Designing a minibinder against a Helicobacter Death-on-curing protein

Our target is a Death-on-curing family protein from Helicobacter: MFYLTLQEAIILHDEILEITQGLEGYSTERVGYLGSALENIQNDLYYPTLAEKCAHLMFACIKFHPFSDGNKRSSIYLAIHFLEANGVDTENFEKDFEDIVVFVAEDKVRKAELSEKIHRYTEK

Our starting binder has 67 residues: SDAGLRRIARAQLDSLEQRVDRSRLSEREKAAVRAEIRELKAALDDPDSDVREIWRRVILIRQKLNQ

This is the structural model for those sequences.
């Protein structure tokens, strides 16, 4: 199983924000929560499936606001990179999840529902 | 790590290469994208290459193919 490090996540975030004309950078206080999430998903006892690992990664990026800008956009691209590195085709991931990440941020979609949607996506 | 970022970029480029034929790009544009993907894959094998620049170009290809 491939896992992103916090340093890799920050670099990937900065690159996507630069290209999409957003603000790069991160909160030194809150970025640690993303680091903890990236470490915690490596524990199969608590995150036994690829979908649950991916959902927690996205949820942490959306809800803890580790980055200065583009936390929802970065949650999608970090998920794409995590999934692709673990053998999942992500061709339609942005389109399928662009509304869902907004609903997660608004507390309309819970982490468990996000996990289920990712699970259905990975079974295609 | 730098090795991790390069592995992720290669996986993305492999995926994008398979998508080119299904894209709405012209045949001239498809040929240009295929050539760029080949160039980026070769650059990933060079440890002195700028992995951030490679990622920037990967993201731009992906956005072009998503249209």
């Amino acid at each position: 199983m491939f896992y992103l490090t916090l340093q890799e996540a920050i670099i990937l975030h900065d690159e996507i924000l630069e290209i999409t004309q957003g603000l790069e950078g991160y909160s030194t206080e809150r970025v640690g929560y993303l680091g903890s999430a990236l470490e915690n998903i490596q524990n199969d006892l608590y995150y036994p499936t690829l979908a649950e690992k991916c959902a927690h990664l996205m949820f942490a990026c959306i809800k803890f606001h580790p980055f200065s800008d583009g936390n929802k956009r970065s949650s999608i691209y970090l998920a794409i990179h995590f999934l692709e590195a673990n053998g999942v085709d992500t061709e339609n991931f942005e389109k399928d999840f662009e509304d869902i990440v907004v609903f997660v941020a608004e507390d309309k979609v819970r982490k468990a529902e996000l996990s289920e949607k990712i699970h259905r996506y990975t079974e295609k | 790590s730098d090795a991790g970022l390069r592995r992720i970029a290669r996986a993305q480029l492999d995926s994008l290469e398979q998508r080119v034929d299904r894209s709405r790009l012209s045949e001239r544009e498809k040929a240009a994208v295929r050539a760029e993907i080949r160039e980026l894959k070769a650059a990933l094998d060079d440890p002195d290459s700028d992995v951030r620049e490679i990622w920037r170009r990967v993201i731009l290809i992906r956005q072009k193919l998503n249209q």

The site is mostly helical. Binder helix 1 lies against target F2, E8, L12, H81 and E84 and reaches the loop at E91. Binder helix 3 shares target L12 and H81, and also meets I19, I80 and the acidic E15, E18 and E94.

Every structure and binding outcome here is a prediction, with no measurement behind it. We compare each candidate with its parent, the best design so far, and all mutations are in the binder.

Does I8R outperform the parent at binding? No, it is predicted to underperform. Binder I8 rests against target F2 and H81, while the arginine cannot be placed reliably. A long, charged side chain probably suits these rings less well than a compact hydrocarbon.

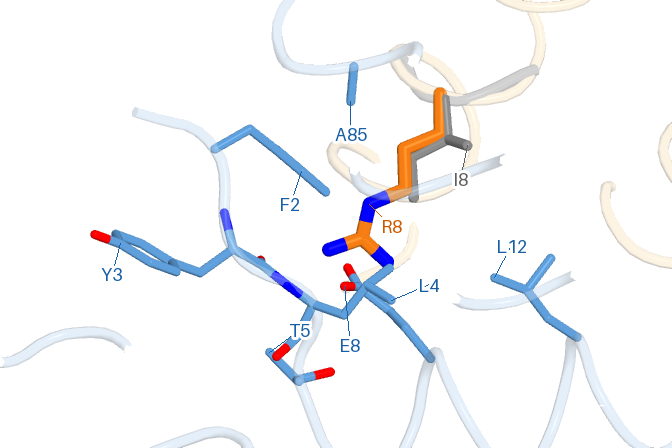
I8R laid onto the parent's pose, with the old side chain gray, the new one orange and target residues, including F2, L4 and E8, blue. Dashes in these pictures mark polar contacts in a single prediction; only those that persist from model to model count as bonds in the text.

Is R52K with R56M a gain, a loss or neutral for binding? A predicted loss. Binder R52 touches target I11, and binder R56 lies against target I19 while forming salt bridges to E15 and E18. Methionine cannot form such bridges, but both new positions are uncertain, so the cause stays open.

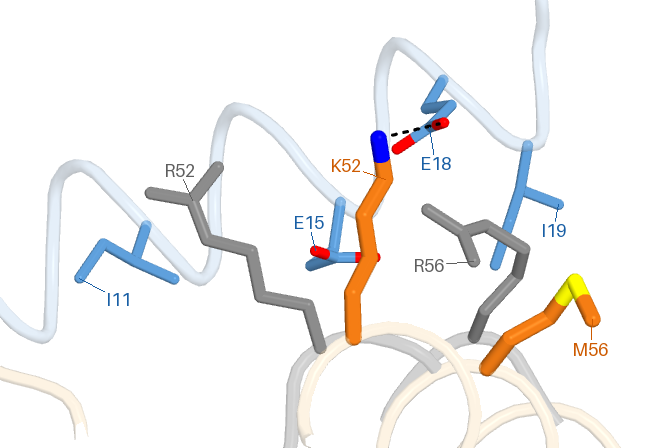
R52K and R56M beside target I11, E15, E18 and I19.

Is W55F predicted to strengthen or weaken binding? To strengthen it greatly, and this candidate becomes the parent. Both rings sit against target L12 and H81, so the contacts alone do not explain the difference. The smaller phenyl ring may simply fit better.

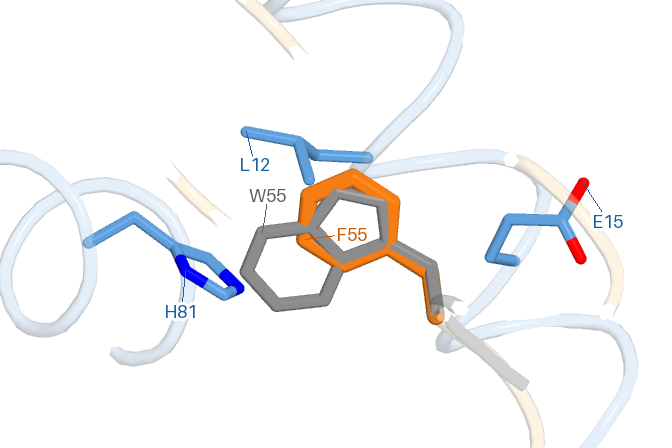
W55F beside target L12, E15 and H81.

Does I59L with R62Y show enhanced affinity? No, predicted affinity is sharply diminished. Binder I59 touches target E15, I16 and I19. Binder R62 lies along target I80, hydrogen-bonds to T90 and pairs with E94. Neither replacement has a dependable placement; losing arginine's charge may hurt, but this pair cannot apportion the blame.

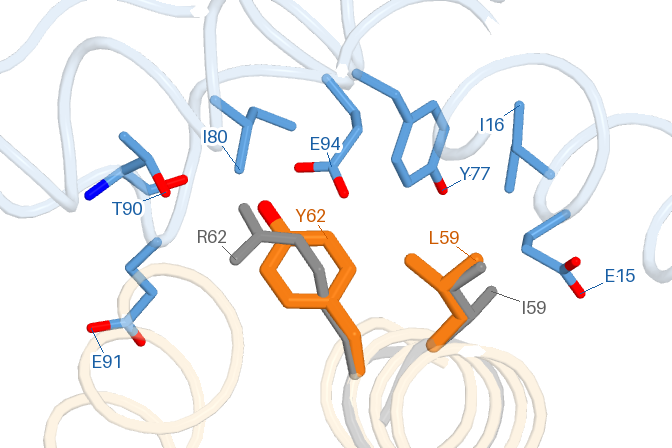
I59L and R62Y laid onto the parent's pose, near target I16, I80, T90 and E94.

Can you tell whether R7N improves or worsens binding? It worsens it in the model. Binder R7 leans on target F2, whereas asparagine finds no lasting partner, perhaps because it is too short. A hydrogen bond gained between binder S1 and target E8 does not compensate.

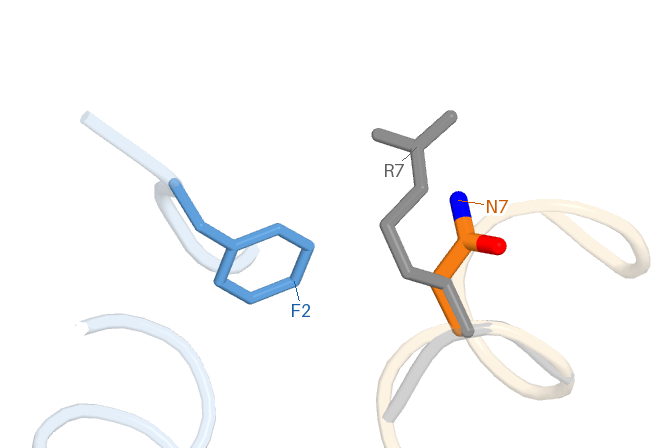
R7N beside target F2.

Is G4E going to bind the target worse? Yes, it is expected to bind far worse. Binder G4 only grazes target F2 and E8, and the glutamate's position is unresolved. Plausibly there is little room for a side chain, especially one bringing negative charge toward target E8.

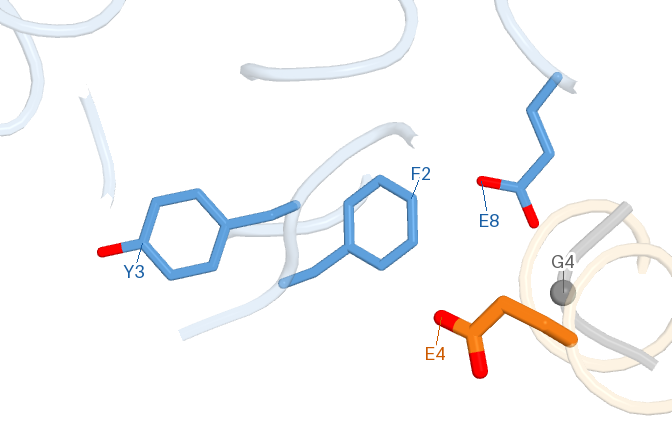
G4E beside target F2, Y3 and E8.

Does R7F outperform the parent? Yes, by a wide predicted margin, and we carry it forward. Phenylalanine keeps the contact with target F2 and adds A85, while binder Q12 gains a hydrogen bond to target H81. The order of phenylalanine, then arginine, then asparagine suggests that this position rewards nonpolar surface.

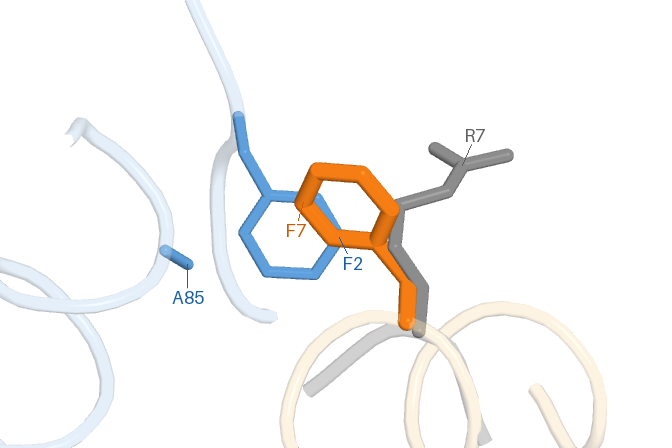
R7F beside target F2 and A85.

Would you call I8Y with S15V a gain, a loss or neutral? A large predicted loss. Binder I8 touches target F2, L4 and H81; tyrosine instead meets L4, E8 and A85 and hydrogen-bonds to the target backbone at Y3 and L4. Valine touches target E84 without serine's hydrogen bond.

Binder Q12 and R19 gain polar contacts, but binder L5 loses target L12 and binder F7 loses target A85. The bulky tyrosine may be displacing helix 1, though valine could contribute too.

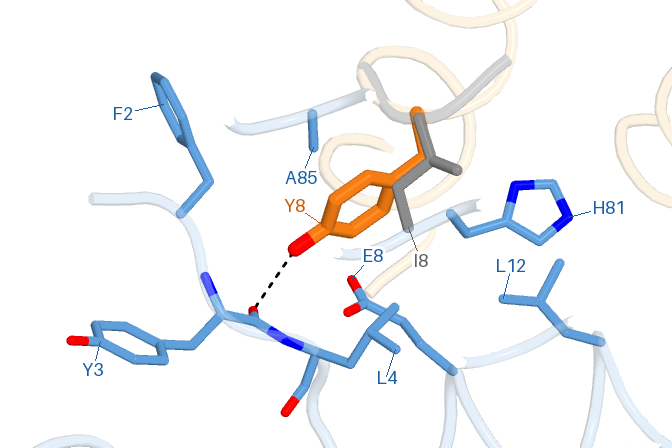
I8Y among target F2, Y3, L4, E8, H81 and A85.

Is I59V with R62I predicted to strengthen or weaken binding? To weaken it greatly. Valine keeps target I19 but trades I16 for Y77. Isoleucine also meets target Y77, giving up arginine's contacts with I80, T90 and E94, and binder I8 loses target L4. Shorter reach and lost charge are both plausible causes.

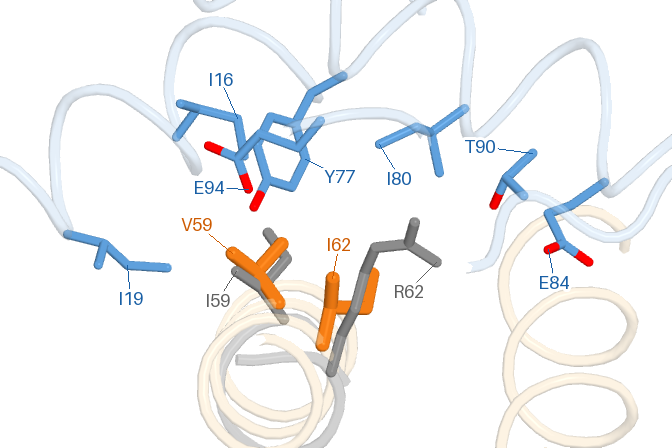
I59V and R62I among target I16, I19, Y77, I80, T90 and E94.

Does S1L with Q12L show enhanced affinity? No, computed affinity is comparable, and the parent stays. Binder S1 only brushes the target here, and its replacement makes no steady contact. Leucine at 12 still touches target E84 but loses H81, hydrogen bond included, while binder I8 loses target L4. Together these changes appear to cost little.

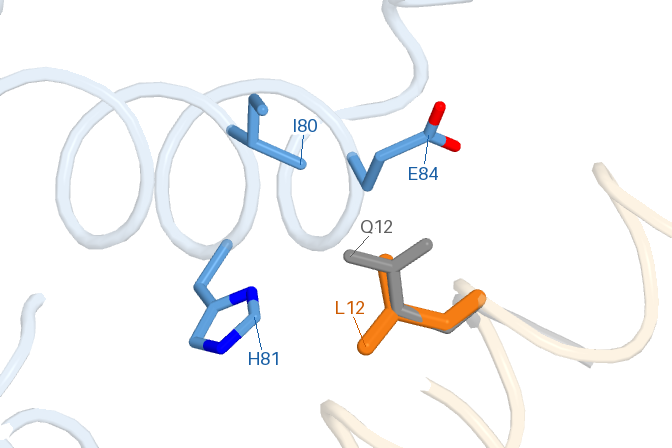
Q12L beside target I80, H81 and E84.

Does Q12S with I59F improve or worsen binding? It improves predicted binding, and both mutations join the parent. Serine gives up glutamine's packing but hydrogen-bonds to target E84 as well as H81. Phenylalanine keeps target I19 and exchanges I16 for T20 and Y77.

The neighbors adjust: binder L60 gains target I19, binder S15 touches target E84 without its hydrogen bond, and binder R56 and R62 lose packing against target E15 and I80, respectively. We cannot credit either mutation alone.

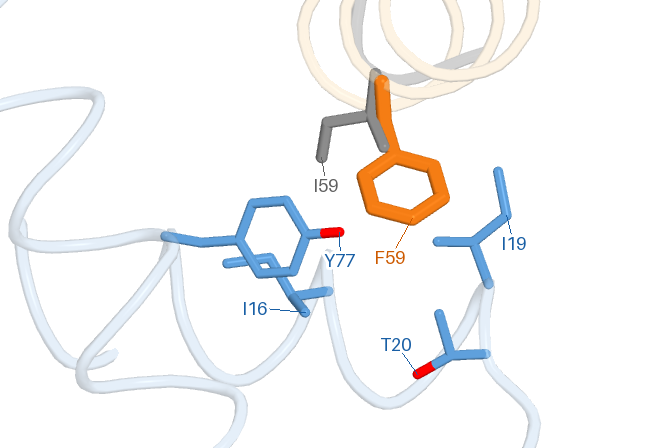
I59F among target I16, I19, T20 and Y77.

Is G4E with I8R going to bind worse? Yes, far worse by prediction. Binder G4 skims target F2 and E8, and binder I8 nestles among target F2, L4, E8 and H81. Neither replacement can be located with confidence, but each has already hurt alone, suggesting that this snug patch resists these larger, charged groups.

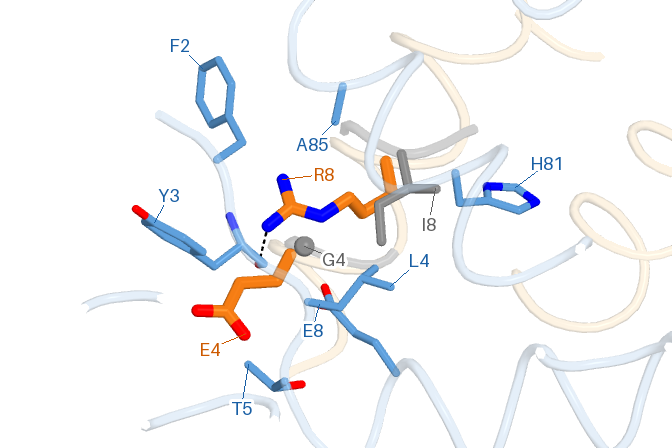
G4E and I8R near target F2, L4, E8 and H81.

Does A11R outperform the parent? No, they are predicted to perform alike, so alanine stays. Both residues touch target A85, and arginine adds a hydrogen bond to its backbone. Such a bond may gain little if it merely replaces one to water.

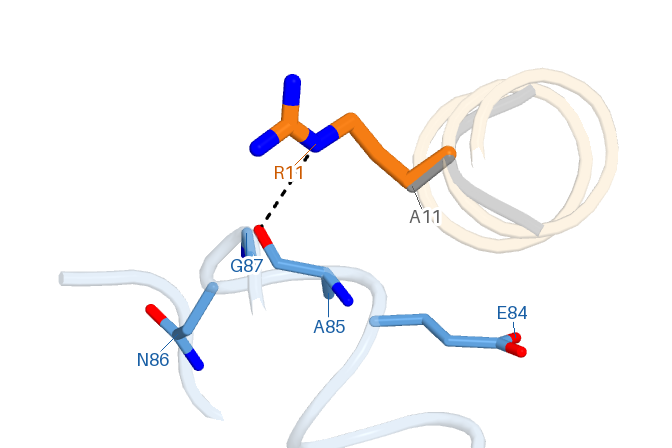
A11R beside target E84, A85, N86 and G87.

Is R22N a gain, a loss or neutral? Neutral in the model, and the parent stands. Binder R22 forms salt bridges with target D89 and E91, while asparagine holds no steady contact. Those bridges apparently add little, perhaps because solvent screens them.

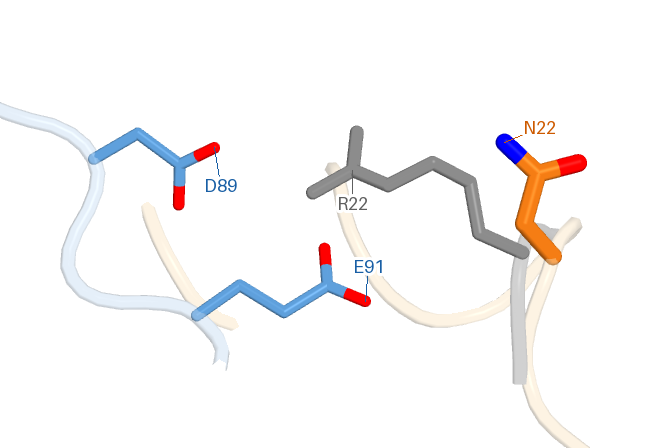
R22N beside target D89 and E91.

Is R62Y predicted to strengthen or weaken binding? To weaken it greatly. In this parent, binder R62 forms a salt bridge with target E84. Tyrosine hydrogen-bonds to that residue and rests against target Y77 and I80. With the mutation isolated, we can infer that added packing is a poor substitute for arginine's charge or flexibility.

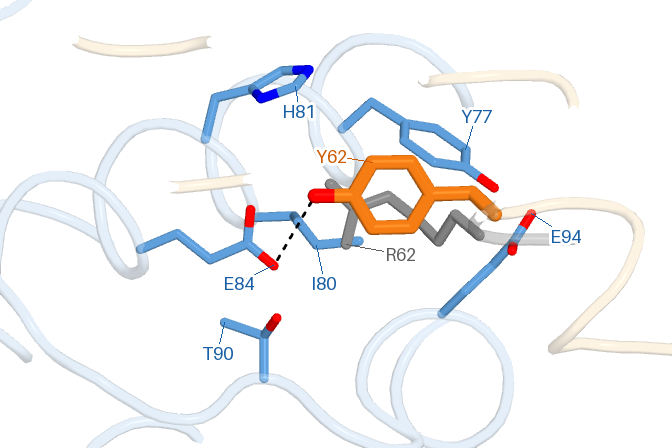
R62Y among target Y77, I80, E84 and E94.

Does R52E with R56G show enhanced affinity? No, predicted affinity is comparable, and we keep the parent. Glutamate retains target I11 but turns a salt bridge with E15 into a meeting of like charges. Glycine gives up the bridges to target E15 and E18, and binder L60 loses target I19. The contacts do not explain why this is tolerated when the milder R52K with R56M is not.

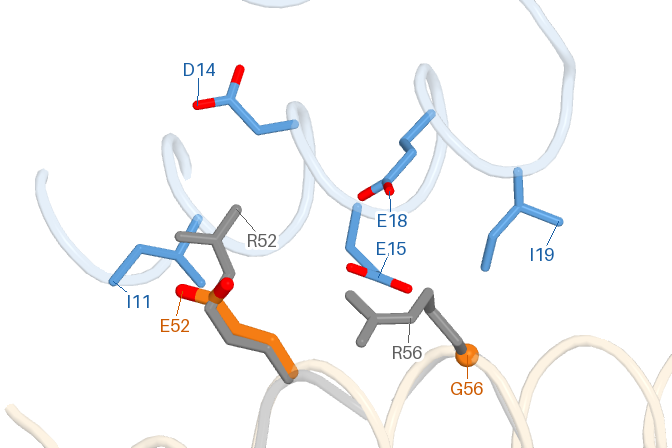
R52E and R56G near target I11, E15, E18 and I19.

Can you tell whether S1Q with R62Y improves or worsens binding? It greatly worsens predicted binding. Glutamine loses binder S1's backbone hydrogen bond to target E8. Tyrosine again replaces the salt bridge to target E84 with a hydrogen bond, and touches Y77, I80 and H81. New links from binder S15 to target E84 and binder R19 to target E94 do not rescue it. R62Y alone could account for the drop.

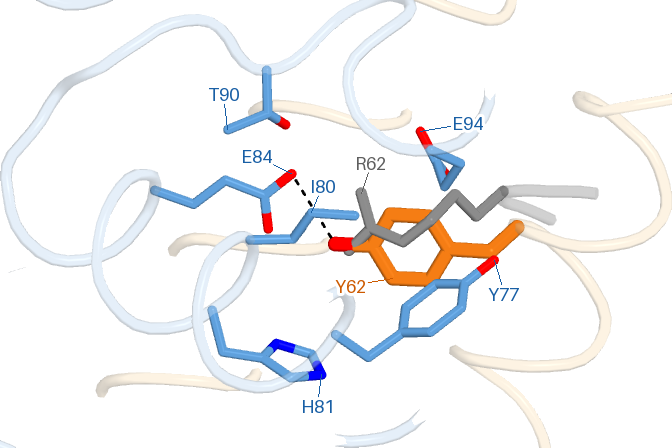
R62Y among target Y77, I80, H81 and E84.

Is R52H with Q63R going to bind worse? No, it is expected to bind about equally, and the parent stays. Histidine loses target I11 and holds E15 by a hydrogen bond instead of a salt bridge. Arginine at 63 drops the hydrogen bond to target Y77 and only skims I19 and T20, while binder L60 loses target I19. These contacts seem negotiable.

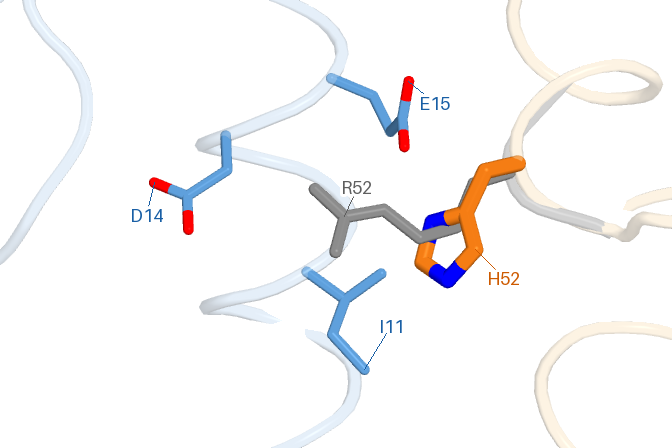
R52H beside target I11, D14 and E15.

The best design overall carries R7F, Q12S, W55F and I59F. It has a confidently modelled interface and is predicted to bind far better than the start: SDAGLRFIARASLDSLEQRVDRSRLSEREKAAVRAEIRELKAALDDPDSDVREIFRRVFLIRQKLNQ

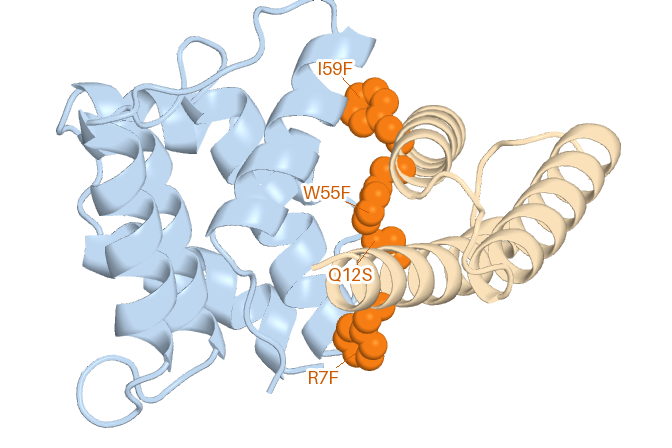
The final complex, with the target pale blue, the binder pale orange and the side chains that differ from the start as orange spheres.

So what does this target want? The predictions most clearly favor phenylalanine at binder position 7, against target F2 and A85, and at position 55, against target L12 and H81. As a pair, they also favor serine at 12, bonding to target H81 and E84, and phenylalanine at 59, against target I19, T20 and Y77.

They favor keeping the binder's tiny G4, compact nonpolar I8 and positive R62, which reaches the target's acidic groups. They argue against glutamate at 4, asparagine at 7, arginine at 8 and tyrosine at 62, and less directly against tyrosine at 8 and isoleucine at 62. Binder positions 11 and 22 tolerate the changes tried, while 52 and 56 give mixed answers. Above all, the predictions favor well-fitted nonpolar side chains around target F2, L12 and H81, with arginine kept at binder position 62.